# Editing a minibinder against a Chlorobaculum protein

Our target was a Fibrobacter succinogenes major paralogous domain-containing protein from Chlorobaculum.

Target sequence: MKRYKPTYRLRLLLAVVLLLASGCAKPDQSVRSIAIGKQIWMAENLAIDRYSNGDPICHARSVEEWNDAISRHEGAWCDYGNQPANGRLYNWFAVADPRGLAPEGWHVPTDAEWRELEAVTGGRGFETAFTGSRNCLGIFFGKGSSAFFWTATPSGEFDAWNREISEGSGKLQRVRVAKGLGLSVRCVKNREK

Starting binder, 63 residues: MLTMKEILARIGFPPDELKEFKKKSESLEEIAEFFKEMLEKEKFPYVRKLLEKIIEDIEEEIE

In silico complex, binder last:
Amino acid sequence: MKRYKPTYRLRLLLAVVLLLASGCAKPDQSVRSIAIGKQIWMAENLAIDRYSNGDPICHARSVEEWNDAISRHEGAWCDYGNQPANGRLYNWFAVADPRGLAPEGWHVPTDAEWRELEAVTGGRGFETAFTGSRNCLGIFFGKGSSAFFWTATPSGEFDAWNREISEGSGKLQRVRVAKGLGLSVRCVKNREK
Amino acid sequence: MLTMKEILARIGFPPDELKEFKKKSESLEEIAEFFKEMLEKEKFPYVRKLLEKIIEDIEEEIE
Repeated sequence: MKRYKPTYRLRLLLAVVLLLASGCAKPDQSVRSIAIGKQIWMAENLAIDRYSNGDPICHARSVEEWNDAISRHEGAWCDYGNQPANGRLYNWFAVADPRGLAPEGWHVPTDAEWRELEAVTGGRGFETAFTGSRNCLGIFFGKGSSAFFWTATPSGEFDAWNREISEGSGKLQRVRVAKGLGLSVRCVKNREK
Repeated sequence: MLTMKEILARIGFPPDELKEFKKKSESLEEIAEFFKEMLEKEKFPYVRKLLEKIIEDIEEEIE
């Protein structure tokens, strides 16, 4: 005897009805998220262009603008390949800016918080597009094959910790890189007291 | 001990230049010379200081 399986349309309708029937409570539609162990992570890379206080983050549109921002120790973002819709990359100076890079309720994960995720997952199965990076010389590479993520944890004057994953390996690697690189940012939710 | 992978990862060395670099560089001395040549062409102050630090770290490892 075959069990009834609801159609896609029925499952979609039930989800819509539940959302509408929540009364005054609305689903959080501002940020898609994923639970990993005790942590809640953004499901997508950060794509903002302003700090939390409303100040614009420097938008570098050329190698000259990118290198100028780095030379001033100024936070900056760029599109991969300087093309809109290719994903946004941030230097570490934006990550560390006291004006706040992550949206309210979120923060850029520390090295330890990435390590906590890795202890839960074995460093595998982290959902991501392979959005590439920009090196200290302003050269883009790795889109389609690799993803690179800042941590909020510095390593001396010139470097900070990052996590990288390639399509081929499928495992997060902990790497120390120069603060002037352009990497993706994936935020983790603040823990409630 | 520094490895070529660690040195190149620090600056996000592009894959095409990495292949060319690996074909030509088999020693820390050769790696240091590569960065010295980059330093001669680099005009941005932060990148110059980073290259100088990388070169110092390589030369200390040779010592």

Every structure and every change in binding here came from a computer prediction, and none was measured.

## 1. F44D and K53Q

We began with F44D and K53Q. The binder's F44, in a loop, rested against target N67, while its K53, in helix 4, lay against target F158.

Applied to this binder, the pair was predicted to be detrimental to binding, so the starting design remained our baseline. The variant could not be placed reliably on the target. Trading a broad aromatic ring for a small carboxylate may have removed useful surface, although K53Q could have contributed too.

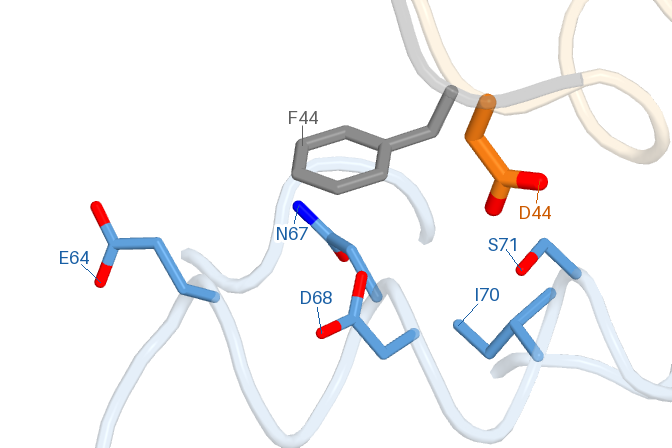
Binder edit F44D, with the old side chain in gray, the new one in orange, and target E64, N67, D68, I70 and S71 in blue. The close-ups each come from a single predicted structure, whose polar contacts are dashed; the description keeps to bonds found in a majority of the models.

## 2. M4R and I11M

Next came M4R and I11M, both in the binder's first helix. M4 had no lasting contact with the target, and I11 shared a backbone hydrogen bond with target C136.

The predicted consequence was strengthened binding, and this variant became the baseline. M11 kept the hydrogen bond and also settled against C136, while R4 stayed clear. Binder R10 and F13 gained contacts with target V177 and L137, though binder G12, P15 and Y46 each gave something up. Flexible methionine may have fitted better than branched isoleucine, but we never saw either edit alone.

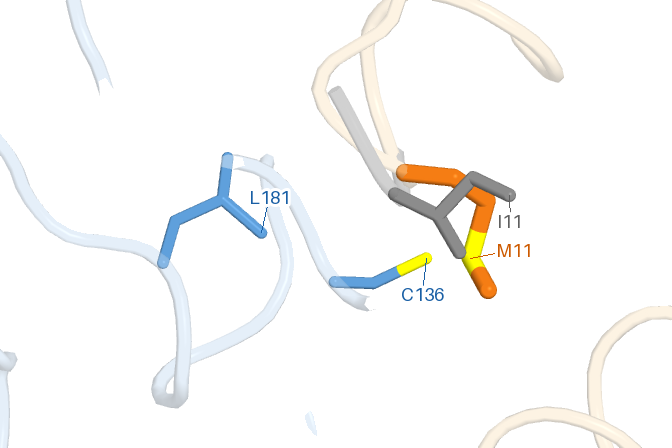
Binder edit I11M beside target C136 and L181.

## 3. K22M and E52K

Now consider K22M in helix 2 and E52K in helix 4. Neither original residue consistently touched the target.

Looking at this pair, the predicted verdict was strongly unfavorable, and the baseline stood. The new side chains stayed away too, yet binder R10, F44 and Y46 lost contact with target V177, D68 and F93, respectively. The contacts did not explain why, though altered charges might have shifted the binder's helices.

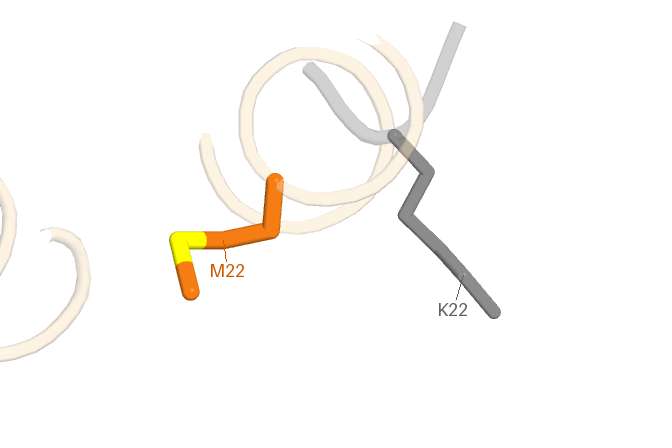
Binder edit K22M, with the old binder laid onto the new pose and no target residue close enough to draw.

## 4. A9H, L18N, F44Y and L50R

This variant combined A9H, L18N, F44Y and L50R. The binder's A9 grazed target E164, V175, V177 and L181, and its L18 met target F141. Its F44 lay along target E64, N67 and D68, and its L50 against target F158 and A178.

The assessment came back as highly detrimental to predicted binding, and we kept the baseline. No dependable arrangement of the complex emerged. Both leucines had faced nonpolar partners, so polar or charged replacements were plausible culprits, though we could not single one out.

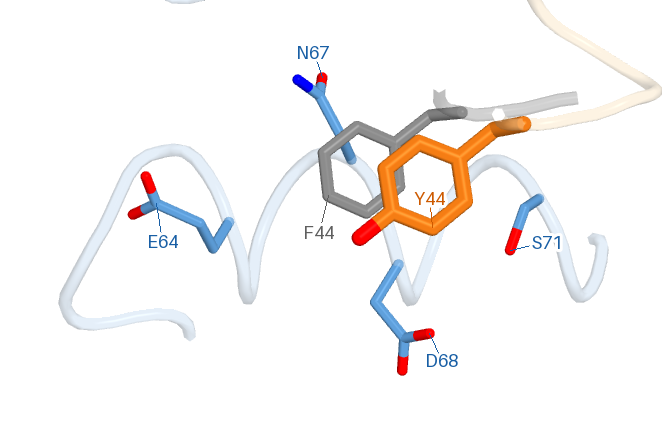
Binder edit F44Y near target E64, N67, D68 and S71.

## 5. L8F, F21L, K22M and L51I

Here the edits were L8F in helix 1, F21L and K22M in helix 2, and L51I in helix 4. None of these positions had a regular partner on the target.

Together they were predicted to be beneficial for binding, and all four entered the baseline. The new residues also stayed off the interface. However, binder G12 regained a backbone hydrogen bond to target N135, P15 returned to target F141, and M11 moved its side-chain contact from target C136 to L137. The recently gained R10 and F13 contacts disappeared.

Repacking within the binder may have adjusted how it presented its surface. Notice that K22M had also appeared in variant 3, so its own effect remained open.

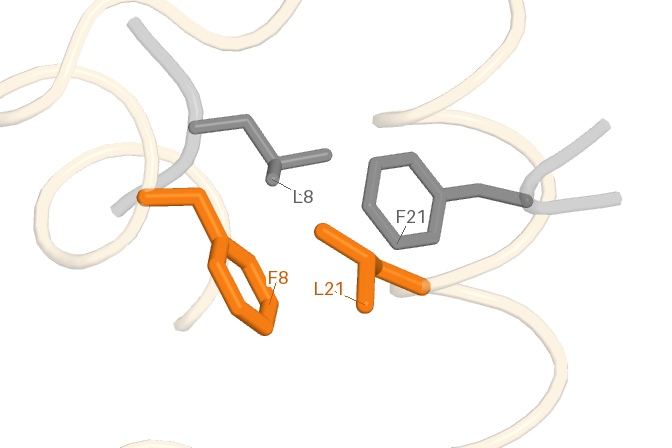
Binder edits L8F and F21L, with no target residue near enough to draw.

## 6. F44D and E60K

On this baseline came F44D with E60K. The binder's F44 leaned on target N67, while E60, late in helix 4, had no persistent target contact.

The consequence, as modelled, was weakened binding, and neither edit was kept. D44 still touched N67 and even formed a hydrogen bond with it, while K60 stayed clear. Binder Y46, however, lost target S71 and H73. The ring at position 44 may have helped to position this loop and nearby Y46 in a way that a hydrogen bond could not.

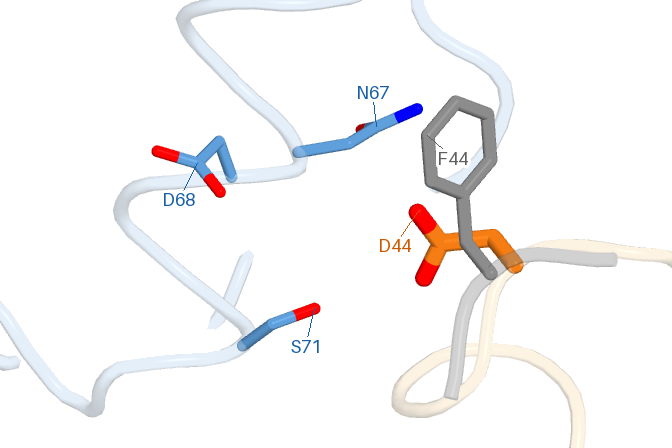
Binder edit F44D beside target N67, D68 and S71.

## 7. M11Y and L50Y

Then we had M11Y and L50Y. The binder's M11 touched target L137 and shared its backbone hydrogen bond with C136. Its L50 nestled against target C136, F158 and A178.

The computed binding verdict was strongly unfavorable, leaving the baseline unchanged. Y11 kept the hydrogen bond but traded L137 for C136, and Y50 kept only F158 and A178. Binder F13 and I51 picked up target L137. Two bulky rings so near C136 may have crowded the site and forced a poorer fit.

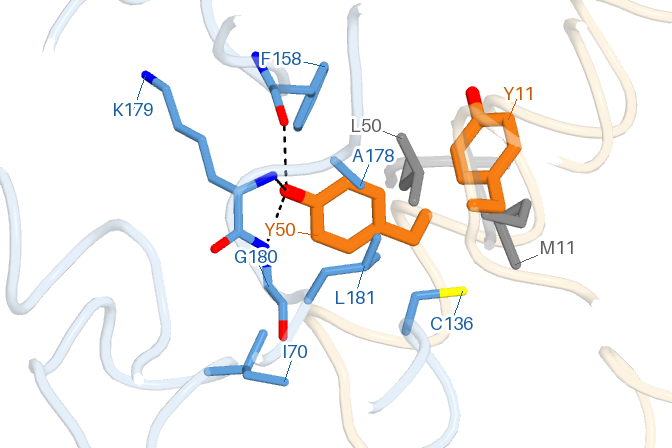
Binder edits L50Y and M11Y among target I70, C136, F158, A178, K179, G180 and L181.

## 8. R10M and Y46D

R10M and Y46D changed two well-connected binder residues. R10, in helix 1, lay against target D159 and R176, forming a salt bridge with the former despite the latter's like charge, and shared a backbone hydrogen bond with target A178. Y46, in helix 4, touched target I70, S71, H73, F93 and F158 and hydrogen-bonded to the F158 backbone.

This variant was judged highly detrimental to predicted binding and was dropped. Its position on the target was uncertain. Methionine cannot form a salt bridge, and aspartate cannot cover what a tyrosine ring covers, so either loss could have mattered.

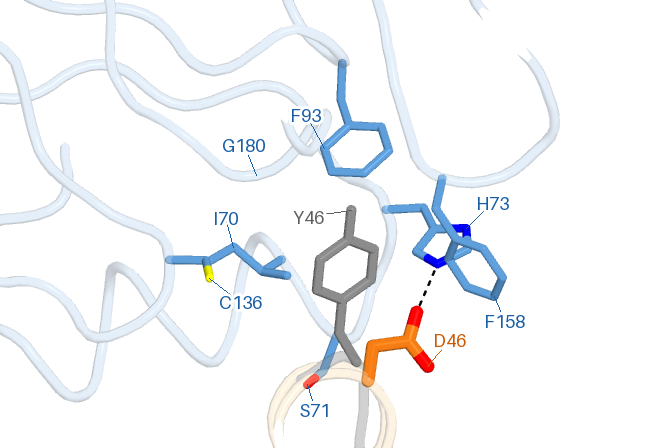
Binder edit Y46D with target I70, S71, H73, F93, C136, F158 and G180.

## 9. A9F and F13L

We turned to A9F and F13L. The binder's A9 only brushed target V175, R176 and V177, and its loop residue F13 brushed target N135 and F141.

Applied to the baseline, these edits were predicted to be very detrimental to binding, so we left them behind. F9 made firmer contact with V175, L13 remained peripheral, and binder Y46 lost target H73. Those modest shifts hardly explained so large a drop. Perhaps F9 was too bulky, or F13 had supported the binder's own fold.

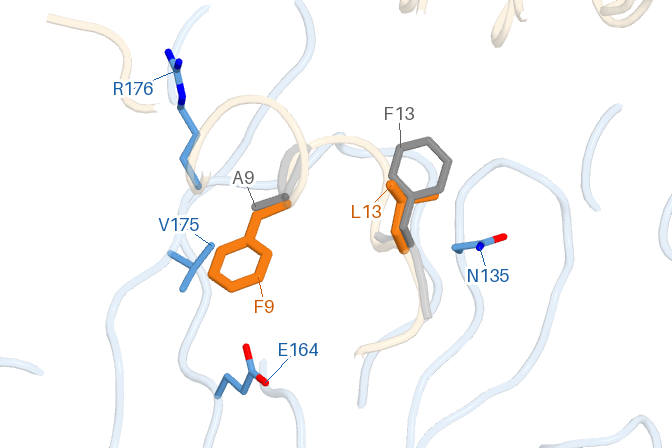
Binder edits A9F and F13L near target N135, E164, V175 and R176.

## 10. R10L and P15K

The next pair was R10L and P15K. The binder's R10 held its salt bridge to target D159, and its P15, at the start of helix 2, sat against target F141.

The expected consequence was greatly weakened binding, and the baseline stayed. L10 touched target D159, R176 and V177 and kept the backbone hydrogen bond to A178, but the salt bridge was gone. K15 no longer held F141. Nonpolar contact apparently could not make up for the missing charge pair, the missing proline, or both.

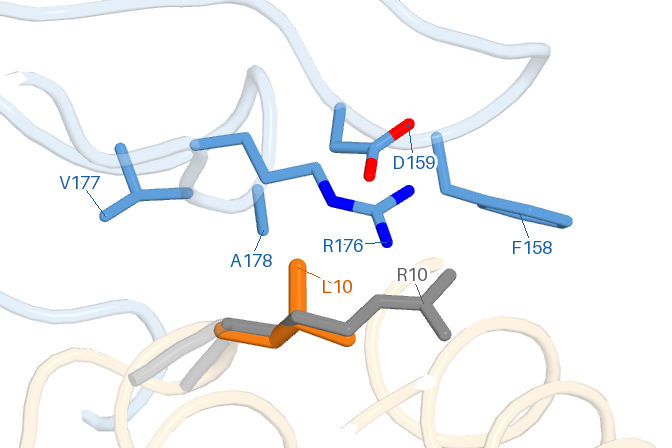
Binder edit R10L beside target F158, D159, R176, V177 and A178.

## 11. F13R and L50F

Now take F13R and L50F. The binder's F13 lightly touched target N135 and F141, while its L50 fitted against target C136, F158 and A178.

For this pair the predicted verdict was strongly unfavorable, and we carried neither forward. The prediction gave no trustworthy placement. As with tyrosine earlier, a ring at position 50 may have been too large, and arginine at 13 may have disturbed the binder's nonpolar packing.

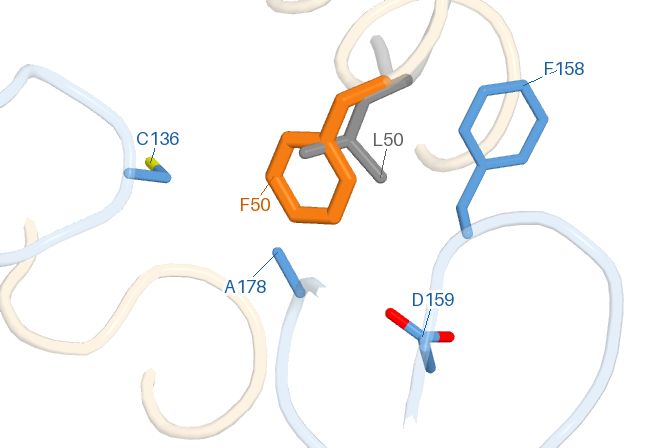
Binder edit L50F near target C136, F158, D159 and A178.

## 12. K49R and L50A

K49R and L50A changed neighbors in the binder's fourth helix. Both original residues touched target F158, and L50 also reached C136 and A178.

The variant was assessed as detrimental to predicted binding and set aside. R49 kept F158, but A50 merely grazed it. Binder V47 and M11 gained contact with target C136, while M11 lost L137 and Y46 lost S71. Since lysine to arginine was conservative, the likelier cause was a gap left by alanine.

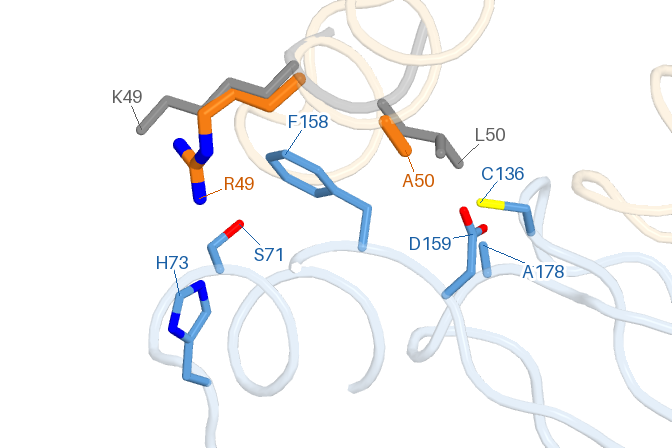
Binder edits L50A and K49R with target S71, H73, C136, F158, D159 and A178.

## 13. R10N, P14I, P15T and L50N

Here we had R10N, P14I, P15T and L50N. The binder's R10 paired with target D159, both prolines rested on target F141, and L50 met target C136, F158 and A178.

These edits were predicted to be severely detrimental to binding, and the baseline held. No convincing complex was found. A positive charge, two rigid prolines and a nonpolar contact had vanished together, so the blame could not be divided.

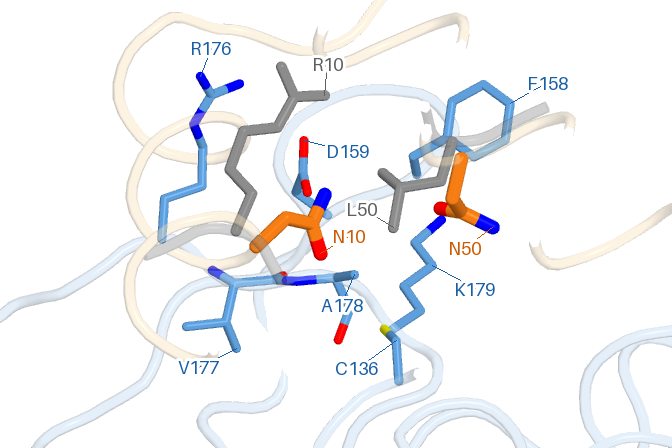
Binder edits R10N and L50N, with the variant laid onto the earlier design's pose, near target C136, F158, D159, R176, V177, A178 and K179.

## 14. F44D and K53Q

F44D and K53Q came up again, now on the updated baseline. As before, binder F44 touched target N67, and binder K53 touched target F158.

The modelled consequence was much weaker binding, and the edits were discarded. This time we could see contacts: Q53 kept F158, whereas D44 only skimmed target N67 and S71, and binder Y46 lost S71. That echoed variant 6 and pointed toward the missing ring, without clearing K53Q.

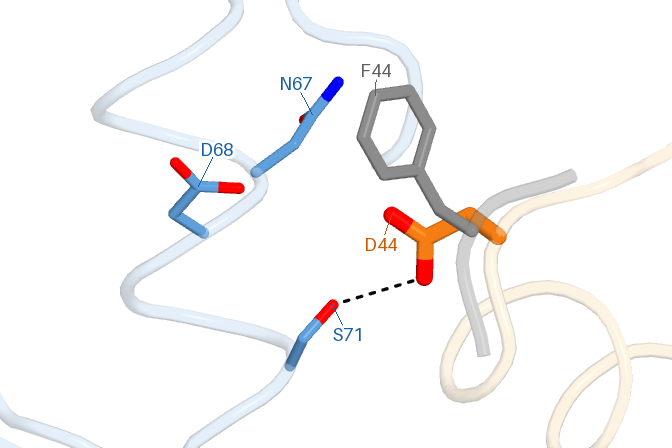
Binder edit F44D alongside target N67, D68 and S71.

## 15. M11L, L21Y, F44D and K53Q

This variant joined M11L and L21Y to F44D and K53Q. The binder's M11 engaged target C136 and L137, its L21 had no stable target partner, and its F44 and K53 met target N67 and F158.

The computed verdict was strongly unfavorable, so the baseline remained. The binder could not be positioned with any certainty. F44D and K53Q had already fared badly together, and we learned only that the added edits did not rescue them.

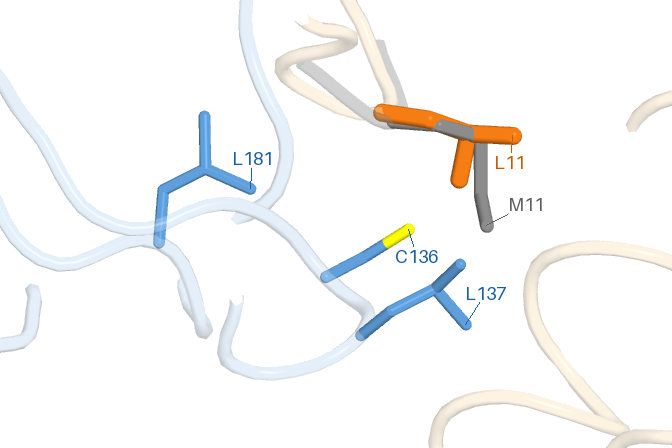
Binder edit M11L near target C136, L137 and L181.

## 16. R10W and M11R

R10W and M11R altered adjacent residues in the binder's first helix. R10 supplied the salt bridge to target D159, and M11 lay against target L137.

The assessment was a large loss of predicted binding, and both edits were rejected. There was no reliable structure to inspect. Moving arginine one position along a helix points it in another direction, which plausibly left D159 unpaired and put a charge beside nonpolar L137.

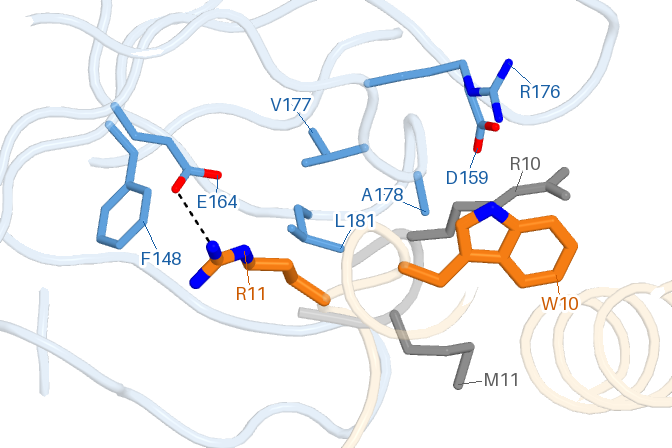
Binder edits R10W and M11R among target F148, D159, E164, R176, V177, A178 and L181.

## 17. D16E and E17M

We then came to D16E and E17M in the binder's second helix. Neither acidic residue maintained contact with the target.

Applied to this binder, the pair was predicted to be beneficial for binding, and it became the baseline. E16 stayed clear, while M17 lightly touched target I139. Binder P14 gained contact with I139 and binder F44 with target V63, although M11 lost its backbone hydrogen bond to C136. Methionine probably suited the nonpolar surroundings of I139 better than glutamate, but D16E may have shared the credit.

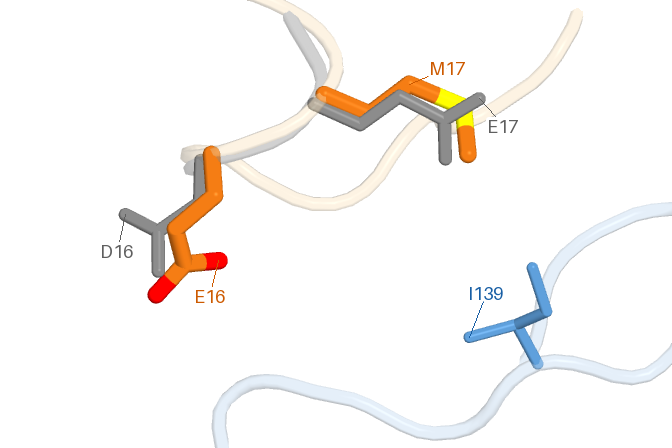
Binder edits E17M and D16E beside target I139.

## What this target wants from a binder

Variant 17 was the best overall, predicted to bind far better than the start and with a confidently modelled interface. It carried M4R, L8F, I11M, D16E, E17M, F21L, K22M and L51I.

Final binder: MLTRKEIFARMGFPPEMLKELMKKSESLEEIAEFFKEMLEKEKFPYVRKLIEKIIEDIEEEIE

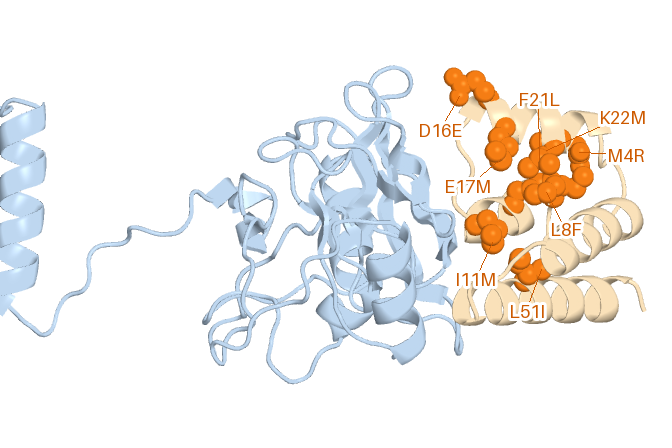
The whole final complex, with the target in pale blue, the binder in pale orange, and side chains that differ from the start as orange spheres.

The predictions favored keeping the main contact residues and adjusting their surroundings. Since edits always came in groups, these preferences remain inferences.

At binder position 10, they favored arginine, pairing with target D159 while its backbone bonded to A178. Binder G12 offered a backbone hydrogen bond to target N135, the prolines at 14 and 15 covered target I139 and F141, and binder M38 met target L137.

They also favored aromatic rings at binder positions 44 and 46: phenylalanine against target V63, E64 and N67, and tyrosine against target I70, S71, F93, F158 and G180. A medium-sized leucine at 50 suited target F158 and A178, with the long side chains of binder K49 and K53 also lying against F158.

The things to avoid, by these predictions, were losing the charge at binder position 10, putting aspartate at 44 or 46, replacing the prolines or F13, and making position 50 aromatic, tiny or polar. A new hydrogen bond or extra contact did not by itself make a better design.